The target is a bacterial SnoaL-like domain-containing protein.

Target sequence: MTLTLQEMSDRFEIQDLIVGYCYAVDTRDWDALDRYFTEDAVIDYSEMVGVVGGLAEIKSFLAESLTLILAFQHAVSTTQYQIAGDRAKTKTACYNPMTVSNGETADTLVFGLWYHHDFVRTGQGWKISRLYEQKCYRINVPDWLAAQLPA

Starting minibinder sequence: GKERRRRLLKERKRLWDLMIATEIKLFQAWQKYLKAKHQLKLLKKAGKMDPLEAEVKQSKKDAKKYKKKAKKNAKKLKKVMAQIAEVQAKLDA

Computed backbone of the complex, before any changes:
Amino acid sequence: MTLTLQEMSDRFEIQDLIVGYCYAVDTRDWDALDRYFTEDAVIDYSEMVGVVGGLAEIKSFLAESLTLILAFQHAVSTTQYQIAGDRAKTKTACYNPMTVSNGETADTLVFGLWYHHDFVRTGQGWKISRLYEQKCYRINVPDWLAAQLPA
Amino acid sequence: GKERRRRLLKERKRLWDLMIATEIKLFQAWQKYLKAKHQLKLLKKAGKMDPLEAEVKQSKKDAKKYKKKAKKNAKKLKKVMAQIAEVQAKLDA
Repeated sequence: MTLTLQEMSDRFEIQDLIVGYCYAVDTRDWDALDRYFTEDAVIDYSEMVGVVGGLAEIKSFLAESLTLILAFQHAVSTTQYQIAGDRAKTKTACYNPMTVSNGETADTLVFGLWYHHDFVRTGQGWKISRLYEQKCYRINVPDWLAAQLPA
Repeated sequence: GKERRRRLLKERKRLWDLMIATEIKLFQAWQKYLKAKHQLKLLKKAGKMDPLEAEVKQSKKDAKKYKKKAKKNAKKLKKVMAQIAEVQAKLDA
């Protein structure tokens, strides 16, 4: 398949948004998230953690609900693109290991998920208009946390 | 000595368990609040208004309450952890 320069540029810009979101969360740089989303974006974590909301609410949730998570990374990889004019959709594999304290040591848990992103091309370039986390698996989630998560 | 360290480790465990219990309540309050707020947005788009506004207000209050408690507990835990480190350094010398 031969891509045009525009198609290549669109794919790189979109990938930068996906990666930028992950890096901002992994470094707890909540203000950086403002660069990646449309003002009216919907962020749907309902399958993984039971919440859905706009960017402002989700930023507060992330800042306040991850205090017992010592470290985490969102490793994104294989991405399928559907780009049509000023709109795009992607599906991206995400491997999300996290460490959580038990008061003495730390354990590693993993969320496995598929990111579904909707994008719109704006006057400021591509932006995420919707993020949906589709559950794939969870590994080694401590009981107290697992009890709070959707099945 | 060793008895003081044992007592501090017990207190660390107690405070850690309290921190987890508080975080559970904070997480539950966030789940309730964001779920209700999203449903309210959908109902407003459909031209329906109902008691979800009260639930959104109460759930937000609960999240604020448990955030405050979590902050208090973290301060107490940080103090105990510093005391454990001091006692451990003396035992290691």

All structures and binding effects described here are predicted by computation rather than measured in a laboratory.

The first mutant of the binder, K37R, is predicted to bind about as well as the start. On helix 1, either lysine or arginine forms a salt bridge with target E57, so the two positive side chains appear interchangeable here. The starting sequence remains the working design.

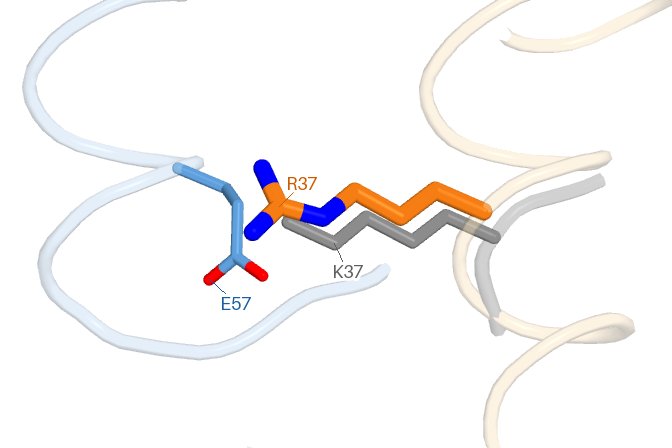
K37R beside target E57, with the old side chain gray, the new one orange and target residues blue. Dashes in these pictures mark polar contacts in a single prediction; the text counts only contacts that most of the models share.

I20F/E23M is computed to be unfavorable. In the working design, binder I20 rests against target L68 and W144, while binder E23 touches L68 and hydrogen-bonds to target T67. Phenylalanine may crowd its site, and methionine gives up the polar partner for that bond, but the mutant has no reliable placement to settle the cause.

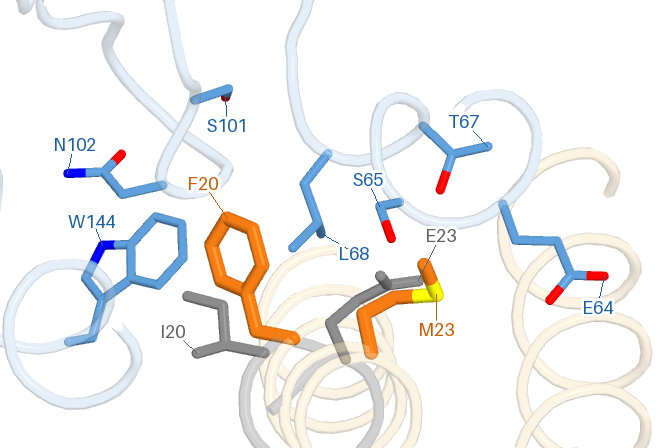
I20F/E23M near target T67, L68 and W144.

Q31S/H38I is predicted to bind far worse. Binder Q31 ordinarily hydrogen-bonds to the backbone of target V49 and Q148, and binder H38 lies against target V52. Serine may be too short to make those bonds, though the modelled complex is uncertain and this pair alone cannot separate the two mutations.

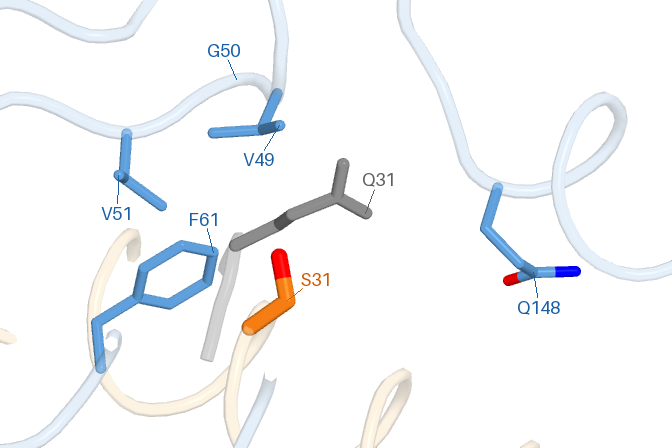
Q31S among target V49, V51 and Q148.

With F27H/K37R, the binder is much less likely to bind, by the model. Since K37R alone is neutral, suspicion falls on F27H. Binder F27 sits among target V49, F61, Q148 and L149, a largely hydrophobic patch that probably suits polar histidine poorly. Where the mutant would sit is unclear.

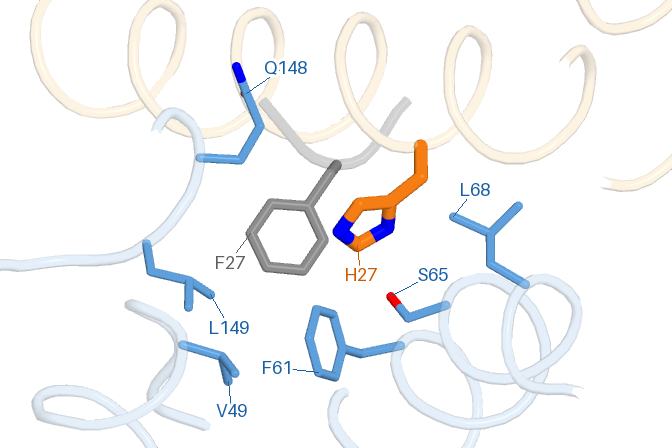
F27H with target V49, F61, Q148 and L149.

I24H is expected to be a much weaker binder. The binder's isoleucine meets target W144 and Q148, and without it no dependable bound arrangement emerges. A flat, polar ring seems a poor substitute for a branched hydrocarbon on this surface.

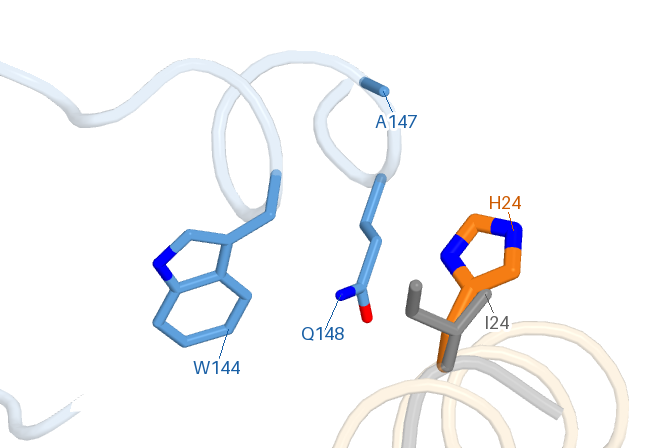
I24H next to target W144, A147 and Q148.

L34P/H38D is computed to be strongly unfavorable. Binder L34 normally fits against target V51, E57 and F61, with binder H38 on V52. Proline tends to disrupt helices, and aspartate brings negative charge toward the region of E57. Either could contribute, but the mutant's structure is too uncertain to tell.

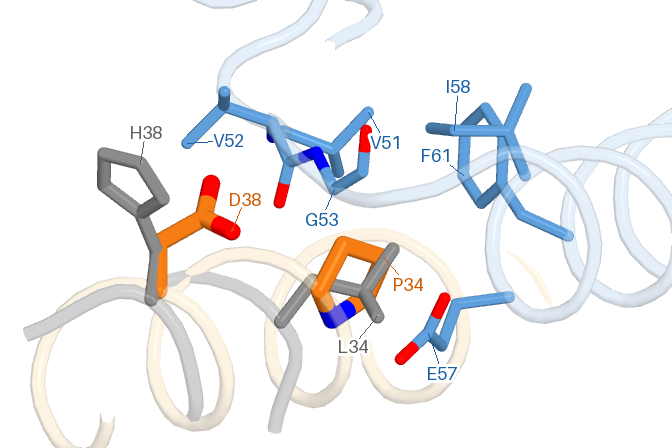
L34P/H38D laid onto the working design's pose, near target V51, V52, E57 and F61.

Q31S on its own is predicted to bind far more weakly. Although its contacts cannot be assigned, it shows that this mutation is enough to cause a large loss without H38I. Glutamine's length and terminal amide are probably what let it reach the target backbone at V49 and Q148.

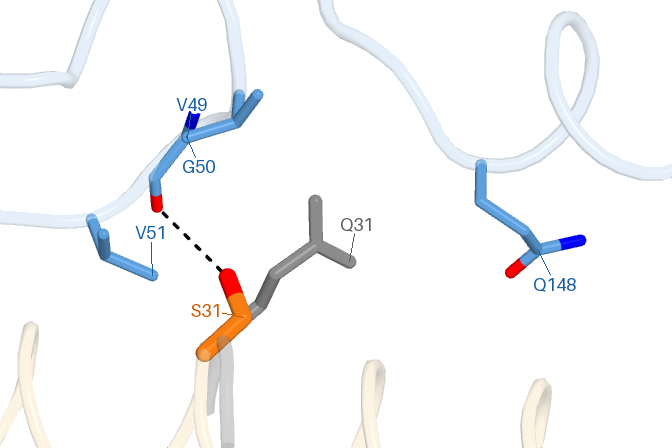
Q31S alone, beside target V49, G50, V51 and Q148.

Q31N/K41I is predicted to bind worse. Binder K41 only grazes target E57, which makes position 31 the likelier cause. Asparagine keeps the amide but is a carbon shorter, again suggesting that reach matters, although the mutation is not isolated and its geometry is unresolved.

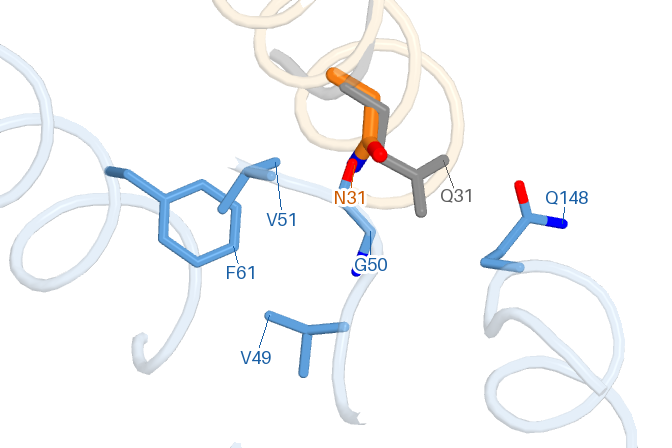
Q31N near target V49, V51 and Q148.

The model rates Q28E/W30L as less likely to bind. Binder Q28 hydrogen-bonds to target Q148, and binder W30 spreads over target S60, F61 and E64. Glutamate loses the amide's hydrogen-bond donor, and leucine covers less surface. With no trustworthy structure for the mutant, both explanations stay open, and the working design is still the start.

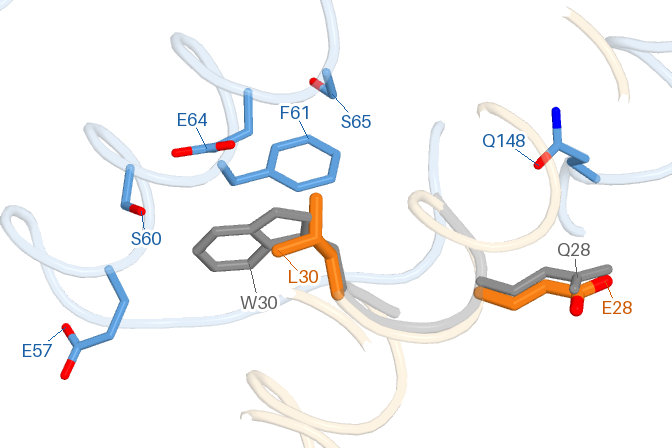
Q28E/W30L with target S60, F61, E64 and Q148.

E23W/K67T is predicted to bind more tightly. Binder W23 gives up the hydrogen bond to target T67 for one to the backbone of S65, and extends from L68 onto W144 and L145. Its large ring plausibly suits this hydrophobic patch. On helix 2, the binder's new T67 replaces a salt bridge to target E64 with a hydrogen bond.

Elsewhere, binder R12 gains a hydrogen bond to the backbone of target G103, binder L26 meets E64, and binder W16 leaves L68. Neither mutation can be credited alone, and both enter the working design.

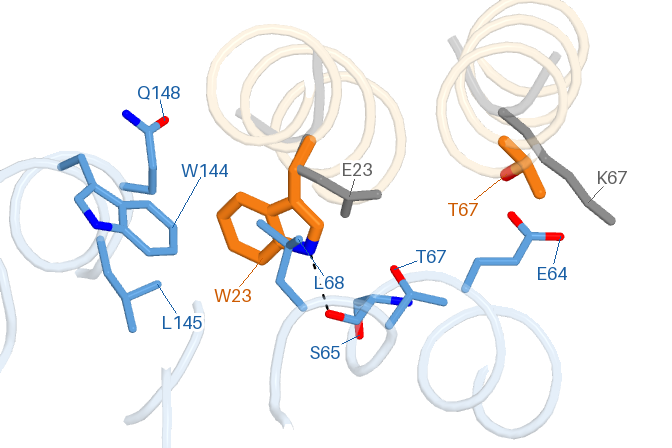
E23W/K67T amid target E64, S65, L68, W144 and L145.

W16Y/K41Y is computed to be favorable. Like the tryptophan before it, binder Y16 lies along the target loop from S101 to G103 and hydrogen-bonds to the S101 backbone. Binder position 41 has no lasting contact before or after, while binder R12 newly touches target E104. These small differences do not clearly explain the gain. Both mutations are carried forward.

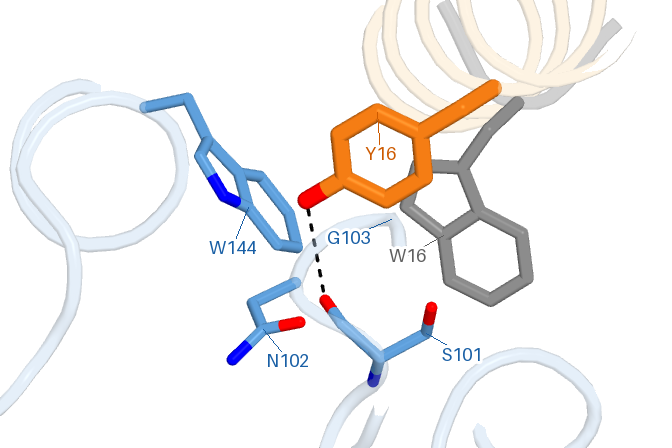
W16Y beside target S101, N102 and G103.

For W30T/K71N, predicted binding is far weaker. The pair removes the binder's broad ring from target S60, F61 and E64, along with the charge behind binder K71's salt bridge to E64. No convincing complex results. As with W30L, shrinking position 30 accompanies a loss, but a second mutation clouds the cause.

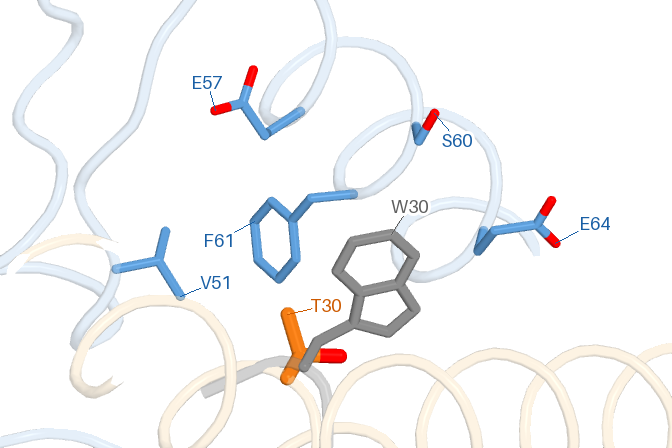
W30T laid onto the working design's pose, by target S60, F61 and E64.

Y16Q/I24Q is expected to be a weaker binder. Binder Q16 and Q24 hydrogen-bond to the backbone of target G103 and W144, respectively, but lose the close fit against the loop and against W144. Binder R12 also lets go of target G103 and E104, while binder F27 picks up S65. The new polar bonds apparently fail to repay the lost packing, and the mutant is set aside.

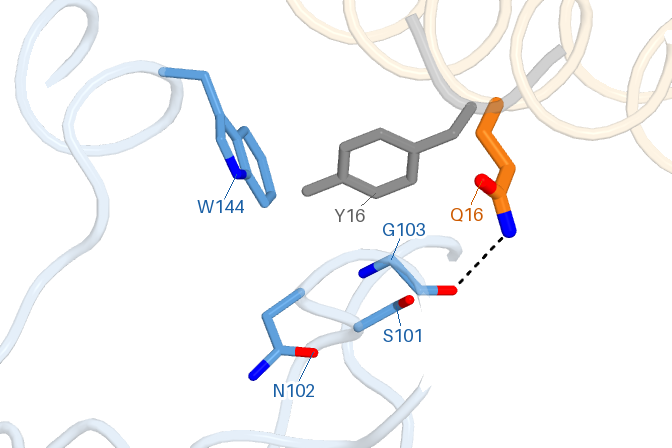
Y16Q near target S101, N102 and G103.

E53D is predicted to bind far better. This position lies in a binder loop, where neither glutamate nor the shorter aspartate keeps any hold on the target. Elsewhere, binder R12 and T67 lose packing against target G103 and E64, respectively, so the contacts do not explain the improvement. E53D joins the working design.

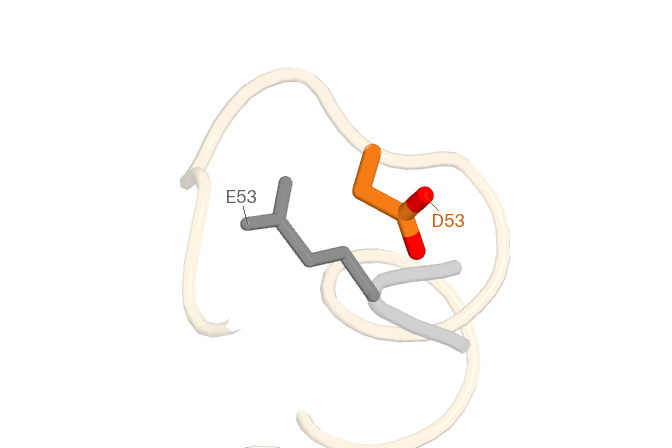
E53D with the old binder laid onto the new pose and no target residue close enough to draw.

Y16W/A85E is less likely to bind, by the model. The binder docks differently, with W16 against target V52, G53, G54 and E57 instead of the S101 loop. Binder position 85, on helix 2, makes no consistent contact in either form. Because tryptophan sits on the S101 loop in earlier designs, the shift cannot simply be blamed on its size. Neither mutation is kept.

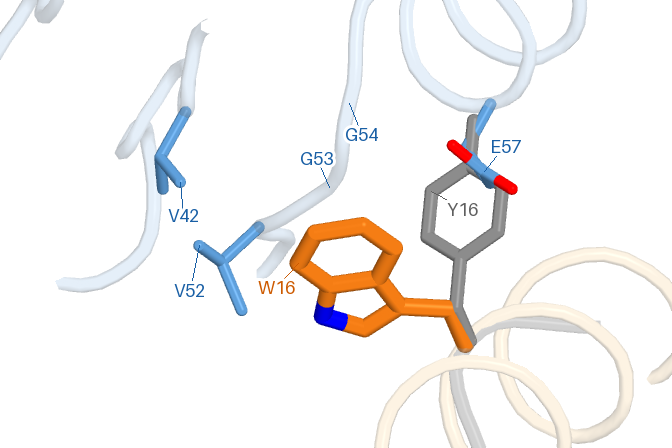
Y16W with the old binder laid onto the new pose, near target V52, G53, G54 and E57.

I20L is computed to be roughly neutral. Leucine keeps the contact with target W144 and adds N102. Binder K13 and Y16 reach target E104, and binder M19 reaches N102, but binder R12 and Y16 lose their hydrogen bonds to the loop backbone. Gains and losses may cancel, and I20 stays.

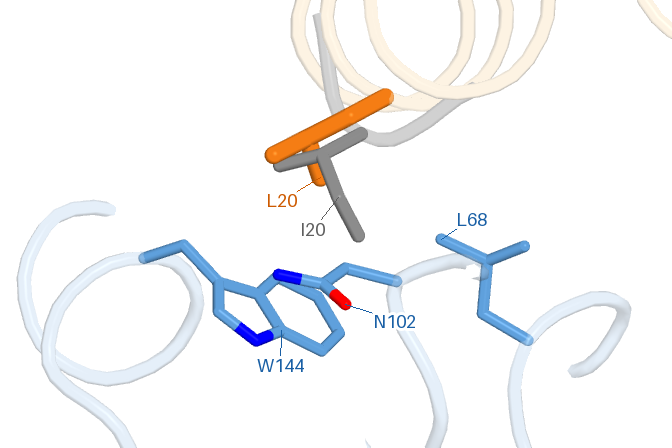
I20L among target L68, N102 and W144.

The best design overall carries W16Y/E23W/K41Y/E53D/K67T and is predicted to bind far better than the start.

Final sequence: GKERRRRLLKERKRLYDLMIATWIKLFQAWQKYLKAKHQLYLLKKAGKMDPLDAEVKQSKKDAKKYTKKAKKNAKKLKKVMAQIAEVQAKLDA

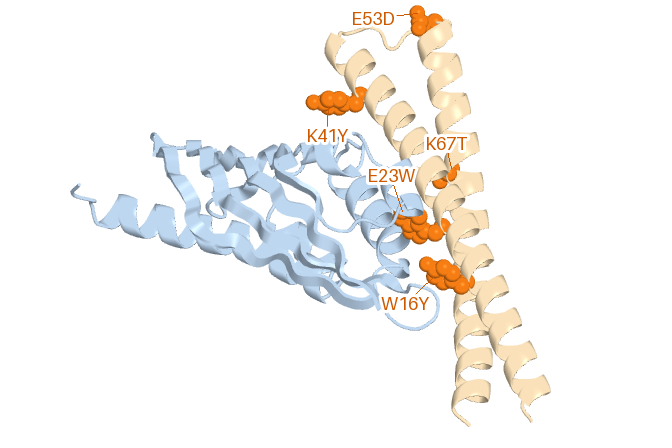
The final complex, with the target pale blue, the binder pale orange and side chains that differ from the start as orange spheres.

Against this target, the predictions favor a binder helix with a broad aromatic and aliphatic face. Binder F27, W30 and L34 gather around target F61, while binder W23 covers target L68, W144 and L145. Nearby, binder position 20 accepts isoleucine or leucine, and position 24 appears to prefer isoleucine to polar replacements. An aromatic ring at binder position 16 seems to suit the target's S101 to G103 loop.

The clearest polar preference is for glutamine at binder position 31, long enough to reach the target backbone at V49 and Q148. Aspartate at binder position 53 is also favored, for reasons the interface does not reveal. The predictions argue against shortening Q31 or making the hydrophobic face more polar and, less certainly, against shrinking W30 or putting proline in the contact helix.